Biochemist: The target is large ribosomal subunit protein mL53: MAFAIRKATTYLIKRMHLRPVRRVKFTFDPYMKNAVSIRDVASTLHMPDILETNQGTLLKFDIKSDRSEPQMDVEFNDGHKLIFKTGHLTQLEILDYLYELVDEKDPKKSEGPEIATKSSKIGKMKGKKK

The starting binder is an antibody Fv, numbered sequentially along each chain: VH: EVQLVQSGAEVKKPGSSVKVSCKASGGTFSSSSFSWVRQAPGQGLEWMGAIMVRFNFANYAQKFQGRVTITADESTSTAYMELSSLRSEDTAVYYCARRAEGGIALQYWGQGTLVTVSS VL: NFMLTQPHSVSESPGKTVTISCTRSSGGDGRLIVQWYQQRPGSAPTTVIYENNERPSGVPDRFSGSIDSSSNSASLTISGLKTEDEADYYCQSRGDGPYSDVFGGGTKLTVL

The two are predicted to dock like this:
Amino acid sequence: MAFAIRKATTYLIKRMHLRPVRRVKFTFDPYMKNAVSIRDVASTLHMPDILETNQGTLLKFDIKSDRSEPQMDVEFNDGHKLIFKTGHLTQLEILDYLYELVDEKDPKKSEGPEIATKSSKIGKMKGKKK
Amino acid sequence: EVQLVQSGAEVKKPGSSVKVSCKASGGTFSSSSFSWVRQAPGQGLEWMGAIMVRFNFANYAQKFQGRVTITADESTSTAYMELSSLRSEDTAVYYCARRAEGGIALQYWGQGTLVTVSS
Amino acid sequence: NFMLTQPHSVSESPGKTVTISCTRSSGGDGRLIVQWYQQRPGSAPTTVIYENNERPSGVPDRFSGSIDSSSNSASLTISGLKTEDEADYYCQSRGDGPYSDVFGGGTKLTVL
């Protein structure tokens, strides 16, 4: 269990980027036991290799002393906003879901030609926008 | 649109195994997890475990540890749950479920698979 | 870990309001975060409330959720009851470890 979790977390960290991300806000009380995961994610996203992927991304902390529940707010460049209520999520779960969205919204993946016609719009799976 | 279609009902003898399939369509199969939840007749929902497809890594409820195996096959977009050493108490409807994008709710559910264990 | 306790059954007349409780046992850390599912006979569950008080698209606004930190409990409130609301209702929260879940025992709602 612990080895598999560590291996999966390392995989996500090595592939994580901020290219489609405009802003991330970390809200937590550092004395809460359930803030460990958001602190670990915040440390991950501040790694130099990840910061270099988008120097324009704003990473903000809102540190509380009032036993506030931890929350991570992510705003993407396309205007999509994502809120993680992290108190019941592990670092692995937060990174896994964040990675899915940053991978999906990665502008480098859309550099190649993709023909957006009326028929292709009808046939495409777009479930991520909702 | 995400849709989960499960394999058909099964009748099993005590001591045998059952493997239920859950074929996903719509959305991305490499999405982070599929959960398995069962419901005995007249009883409530009971979480059995979940798989992270990206890593082929499953987390099991303690009650089922050692008897359940949850797997996924990306090439067929299908998740599987295998329960071994069946007992009459394992008679239930078995559901697969998938979380909503960005959420913690199990938004998408299969139709359920009735497994009957009779002596 | 912890358990989620629900009343076995509740009943109320059409047009009235019902509240279904979900109480977390000791051992849970942090704020209680609860999802609510509706299950009609012969059907799979569907989500009616997530993250304590959010409604998925298509769920009527007569369904609402709340949480009471002092009693370590969540509530599903259904106002303007209709006969089609007659179903089993389950609360769910997160368990230990990645992608783990804990369900309440379920509540049978009868609309008289």

Where do they meet?

Structural biologist: Mainly along target residues Lys85 to Glu100, including the acidic Glu93 and Asp96 on a helix. Nearby, VH Phe55 and Phe57 cover a hydrophobic patch at the target's N-terminus. All structures and binding effects here are predictions, not measurements.

Biochemist: The first trial is VL p.Ile33Val in CDR-L1, where isoleucine rests against target His88. Does it strengthen binding?

Structural biologist: No, predicted binding about matches the start, which remains the current lead. The pose shifts, but valine still meets His88, so the extra methyl group seems dispensable.

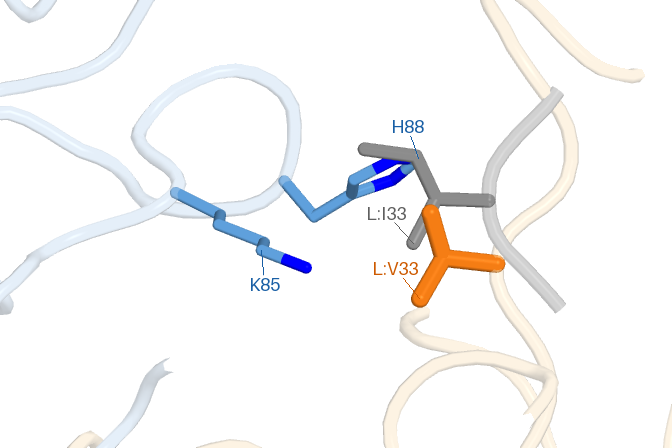
VL p.Ile33Val, with the old side chain gray, the new one orange, and target Lys85 and His88 blue. In every panel, a dashed line is a polar contact in that particular model; only those that persist from model to model count as bonds in the text.

Biochemist: In CDR-H3, the backbone of VH Gly102 hydrogen-bonds to target Tyr97. Is p.Gly102Arg a gain, a loss or neutral?

Structural biologist: Neutral, as modelled, so glycine stays. In a shifted pose, arginine lies against target Tyr97 and Leu101, and VL Tyr99 also reaches Tyr97. The added packing may just offset the lost hydrogen bond.

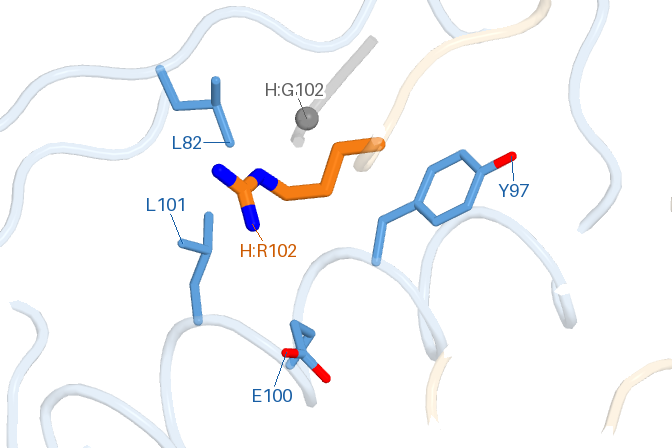
VH p.Gly102Arg with target Leu82, Tyr97, Glu100 and Leu101.

Biochemist: VL Pro98, in CDR-L3, contacts target Ile5, Leu92 and Glu93. Is p.Pro98Ile harmful or helpful?

Structural biologist: Helpful, the prediction suggests, and this becomes the current lead. Isoleucine touches the same residues, while VH Glu101 gains a hydrogen bond to target His80. A branched hydrocarbon may fit this largely nonpolar patch better, or removing proline may relax the loop.

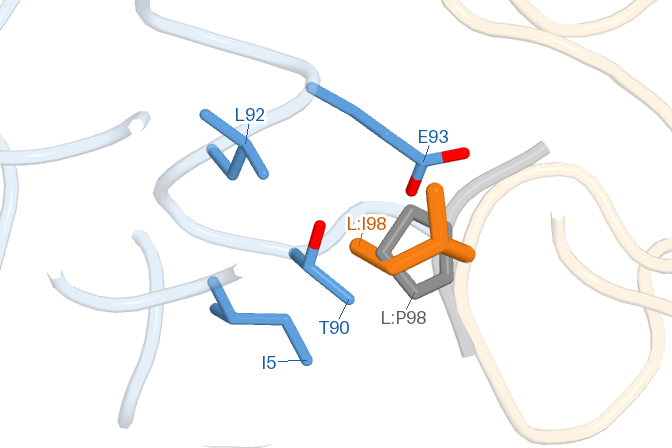
VL p.Pro98Ile with target Ile5, Thr90, Leu92 and Glu93.

Biochemist: Besides bonding to His80, VH Glu101 in CDR-H3 leans on target Leu82. Would p.Glu101His make binding worse or better?

Structural biologist: Far worse, by prediction, so glutamate stays. The variant cannot be placed reliably, leaving its contacts unknown. Histidine may be a poor substitute for the carboxylate as a partner for target His80.

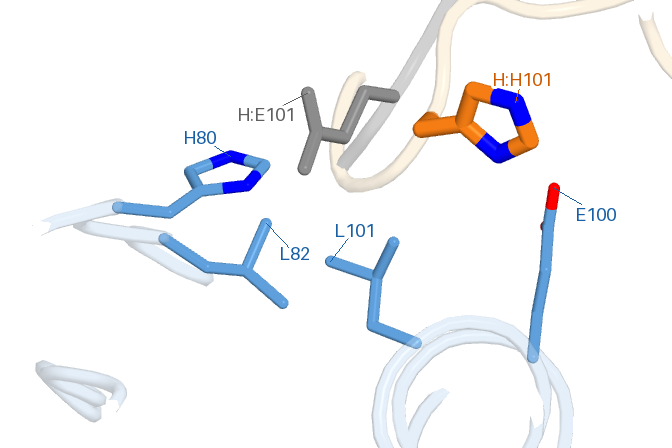
VH p.Glu101His, with the variant laid onto the earlier design's pose, beside target His80, Leu82, Glu100 and Leu101.

Biochemist: VL Arg94, in CDR-L3, touches target His88 and forms a salt bridge with target Glu93. Does p.Arg94Lys bind more strongly than the current lead?

Structural biologist: Yes, stronger binding is predicted, and the mutation is kept. Lysine retains the salt bridge without the His88 contact. VL Ile33 gains target Lys85, while VH Arg54 and Phe57 lose target Tyr11 and Ile5, respectively. The smaller charged group may fit more easily, though the contacts don't clearly explain the gain.

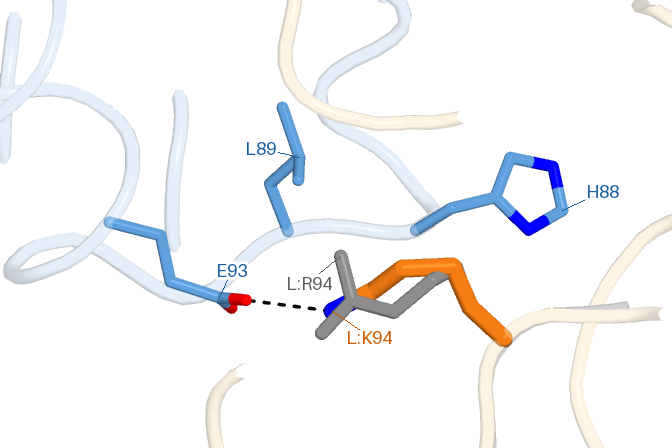
VL p.Arg94Lys with target His88, Leu89 and Glu93.

Biochemist: VL Glu51, in CDR-L2, lies against target Lys85. How would you label p.Glu51Asp: gain, loss or neutral?

Structural biologist: A predicted loss, so it is dropped. Aspartate forms a salt bridge with Lys85, but the binder moves, separating VH Ile104 from target Leu89 and VL Ile33 from Lys85. Pairing charges through a shorter side chain may cost the neighbouring packing.

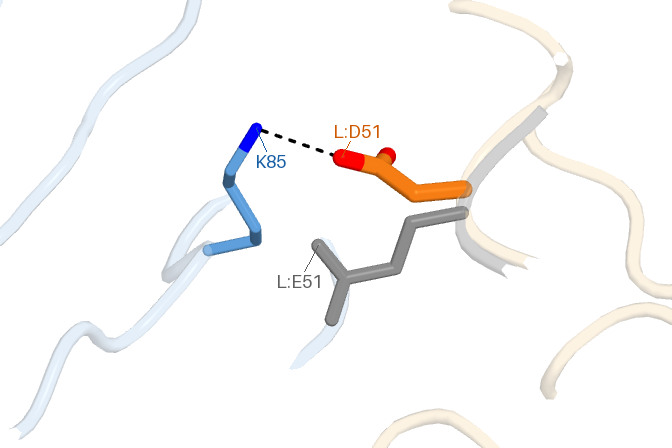
VL p.Glu51Asp with target Lys85.

Biochemist: VH Ser33, in CDR-H1, only grazes target Tyr97. Does p.Ser33Thr harm or help?

Structural biologist: It greatly harms computed binding, and serine stays. Threonine brushes target Asp96 in an altered pose. Packing grows near the target's N-terminus, but VH Ser31, Arg54 and Glu101 lose hydrogen bonds to target Glu100, the Asp96 backbone and His80, respectively. The added methyl probably pushes these partners out of alignment.

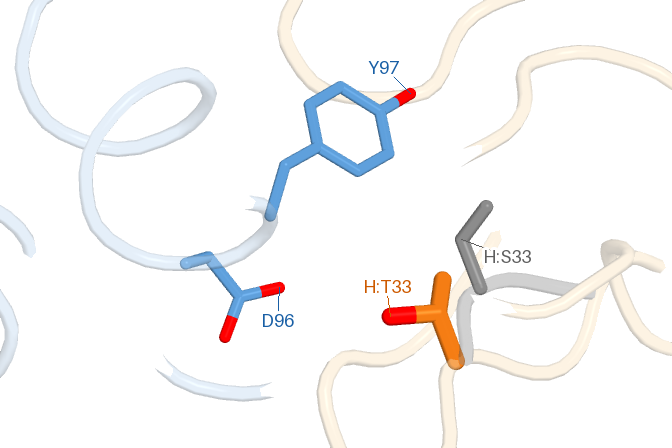
VH p.Ser33Thr with target Asp96 and Tyr97.

Biochemist: VH Ile104, in CDR-H3, sits against target Leu89. Would p.Ile104Pro make a worse binder or a better one?

Structural biologist: A much worse one, as modelled, so isoleucine stays. Proline contacts target His88 instead. Giving up a hydrophobic partner, perhaps while constraining the loop, seems to outweigh the packing VH Phe57 gains on target Ala4 and Ile5.

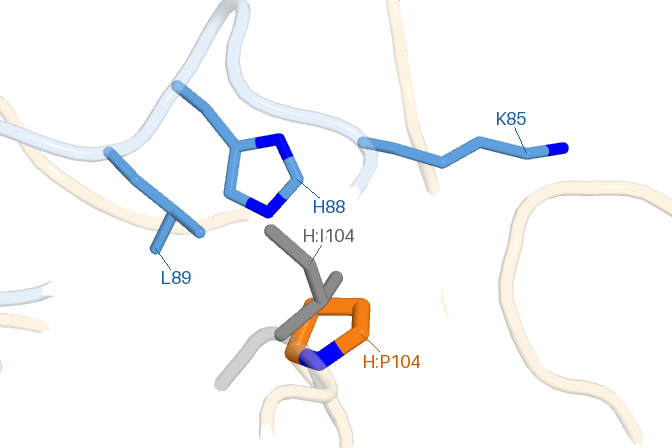
VH p.Ile104Pro with target Lys85, His88 and Leu89.

Biochemist: VL Lys94 pairs with target Glu93. Does p.Lys94Ser bring stronger binding?

Structural biologist: No, predicted binding weakens sharply, and lysine remains. No trustworthy pose emerges, but serine is short and uncharged, so losing the salt bridge that both arginine and lysine make is a plausible cause.

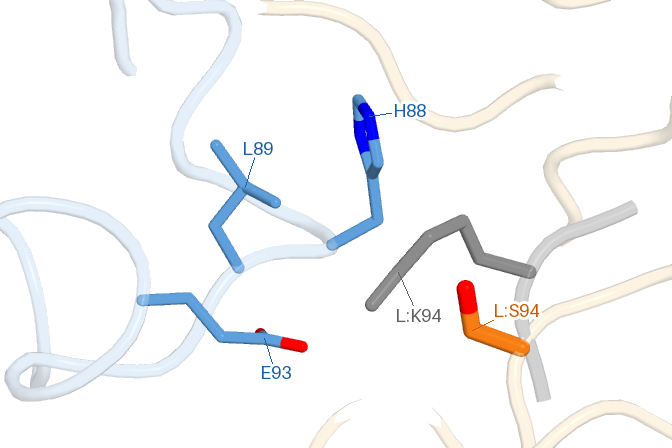
VL p.Lys94Ser with target His88, Leu89 and Glu93.

Biochemist: VH Gly103, in CDR-H3, makes only faint contact with target Leu89 and Tyr97. Gain, loss or neutral for p.Gly103Tyr?

Structural biologist: A large computed loss, leaving the current lead unchanged. Tyrosine merely skims target Tyr97 and Lys126, and despite some gains elsewhere, VL Ile33 loses target Lys85. The rigid ring apparently adds bulk without settling against the surface.

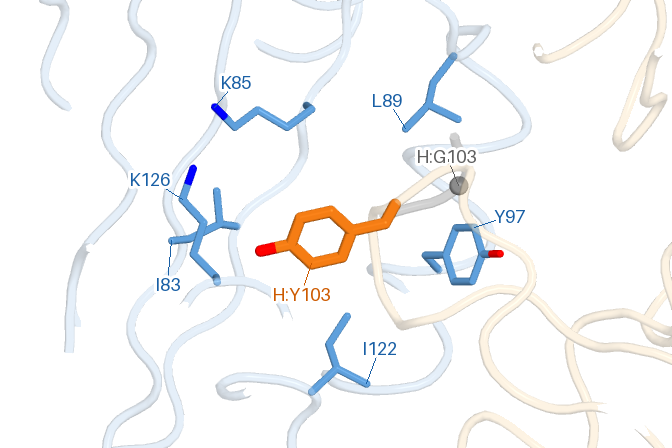
VH p.Gly103Tyr with target Ile83, Lys85, Leu89, Tyr97, Ile122 and Lys126.

Biochemist: VL Tyr99, in CDR-L3, contacts target Glu93 and Tyr97, and hydrogen-bonds to target Asp96 and, through its backbone, Glu93. Is p.Tyr99His harmful or helpful?

Structural biologist: Neither, the prediction suggests, so tyrosine stays. Histidine preserves the packing and backbone bond, and trades the Asp96 hydrogen bond for one to Glu93. Either polar ring seems to suit this acidic surface.

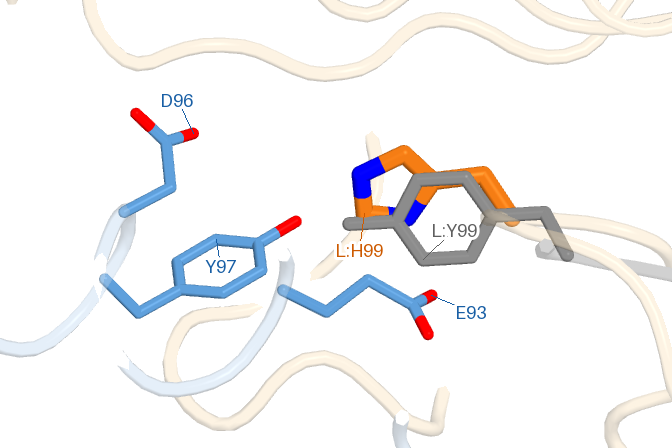
VL p.Tyr99His with target Glu93, Asp96 and Tyr97.

Biochemist: Back to VH Glu101 and its hydrogen bond to target His80. Would p.Glu101Pro be worse or better?

Structural biologist: Worse in predicted binding, and it is set aside. Proline touches target Ile122, and VL Glu51 loses its packing against target Lys85. Proline's side chain cannot replace the His80 bond, which likely contributes.

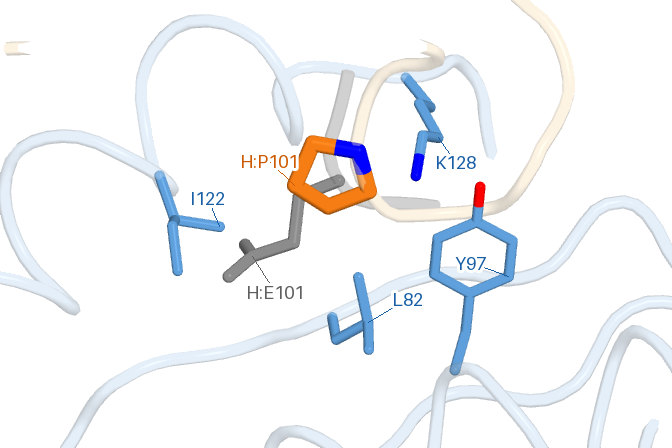
VH p.Glu101Pro, with the old binder laid onto the new pose, beside target Leu82, Tyr97, Ile122 and Lys128.

Biochemist: VH Phe55, in CDR-H2, covers target Ala8, Tyr11 and Leu12. Does p.Phe55Leu improve on the current lead?

Structural biologist: No, expected binding is about level, so phenylalanine stays. Leucine keeps Ala8 and Tyr11 but lets go of Leu12, while VH Phe57 picks up target Ala4. A smaller hydrophobic residue appears sufficient.

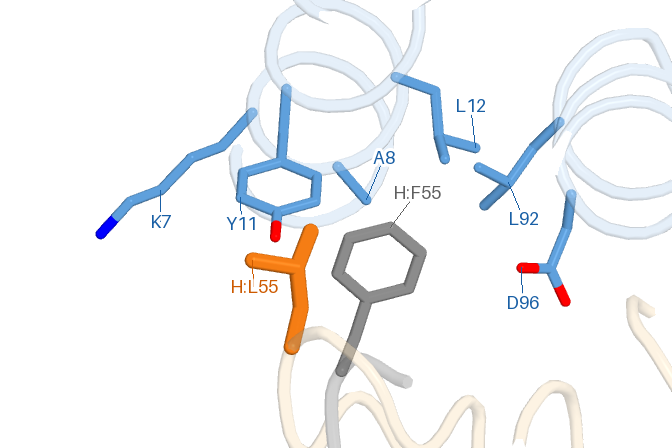
VH p.Phe55Leu with target residues including Ala8, Tyr11 and Leu12.

Biochemist: VH p.Glu101Leu replaces the glutamate bonded to target His80. Is that a gain, a loss or neutral?

Structural biologist: A modelled loss, so glutamate is retained. The pose changes, leucine settles against the target's Tyr97 and Leu101, and VH Ser31 loses its hydrogen bond to target Glu100. New polar contacts elsewhere don't appear to compensate. With histidine and proline also faring poorly, the carboxylate's bond to His80 looks valuable.

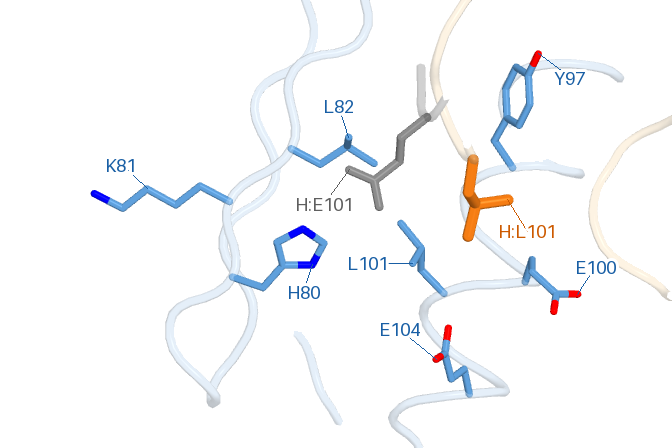
VH p.Glu101Leu with target residues including His80, Tyr97, Glu100 and Leu101.

Biochemist: VH Gly103 still scarcely reaches target Leu89 and Tyr97. Is p.Gly103Leu harmful or helpful?

Structural biologist: Helpful, by prediction, and it joins the current lead. Leucine nestles among target Phe84, Leu89, Glu93 and Tyr97, and VH Glu101 gains packing and a hydrogen bond with Tyr97. Leucine probably fills a mostly hydrophobic hollow that the longer, flatter tyrosine cannot fit.

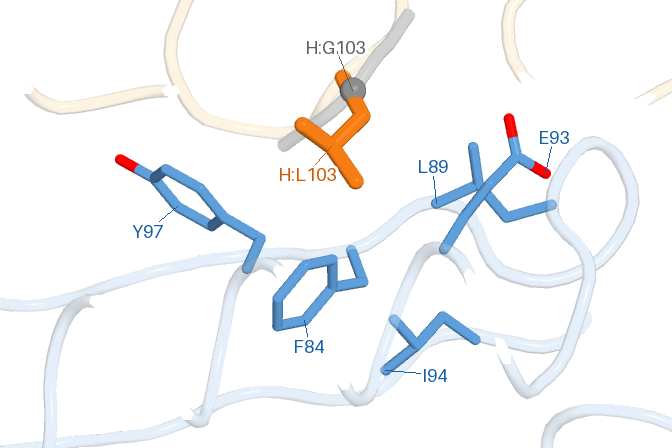
VH p.Gly103Leu with target Phe84, Leu89, Glu93, Ile94 and Tyr97.

Biochemist: VH Ser32, in CDR-H1, lightly touches target Asp96 and Glu100. Would p.Ser32Ala make binding worse or better?

Structural biologist: Far worse, as computed, so serine stays. The pose is too uncertain for contacts to explain this. The hydroxyl might support the loop's shape, but that is conjecture.

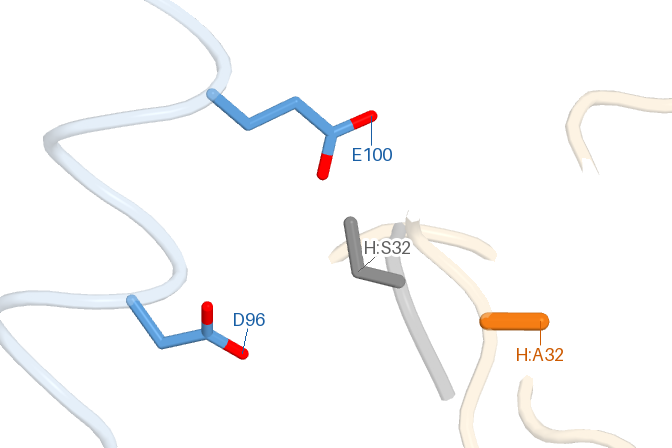
VH p.Ser32Ala with target Asp96 and Glu100.

Biochemist: Which design is best overall?

Structural biologist: VH p.Gly103Leu + VL p.Arg94Lys + VL p.Pro98Ile, with a confidently modelled interface and far better predicted binding than the start.

Its sequence is: VH: EVQLVQSGAEVKKPGSSVKVSCKASGGTFSSSSFSWVRQAPGQGLEWMGAIMVRFNFANYAQKFQGRVTITADESTSTAYMELSSLRSEDTAVYYCARRAEGLIALQYWGQGTLVTVSS VL: NFMLTQPHSVSESPGKTVTISCTRSSGGDGRLIVQWYQQRPGSAPTTVIYENNERPSGVPDRFSGSIDSSSNSASLTISGLKTEDEADYYCQSKGDGIYSDVFGGGTKLTVL

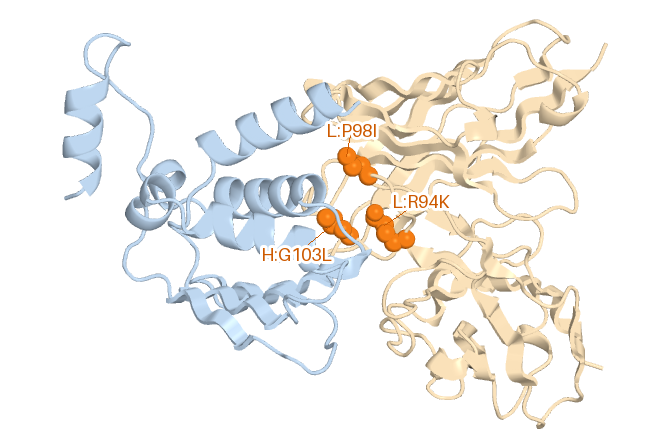
The whole final complex, with the target pale blue, the binder pale orange, and side chains that differ from the start as orange spheres.

Biochemist: What does this target want from a binder?

Structural biologist: The predictions favor well-fitted hydrophobic side chains: VH Leu103 among target Phe84, Leu89 and Tyr97, VH Ile104 on target Leu89, and VL Ile98 on target Ile5. VH Met52 covers target Leu92, while VH Phe57 and either phenylalanine or leucine at VH 55 cover the N-terminal patch.

They also favor specific polar partners. Target Glu93 takes a positive charge at VL 94, preferably lysine, and tyrosine or histidine at VL 99. VH Glu101 hydrogen-bonds to target His80 and Tyr97. VH Arg54 pairs with target Asp96 and Glu100, and the VL Arg31 backbone bonds to target Glu69 and His88, though no trial tests either position.

They disfavor replacing VH Glu101, removing the charge at VL 94, shortening VL Glu51, and putting tyrosine at VH 103 or proline at VH 104. VH Ser32 and Ser33 are best left alone: they hardly meet the target, yet even conservative mutations there carry a large predicted cost.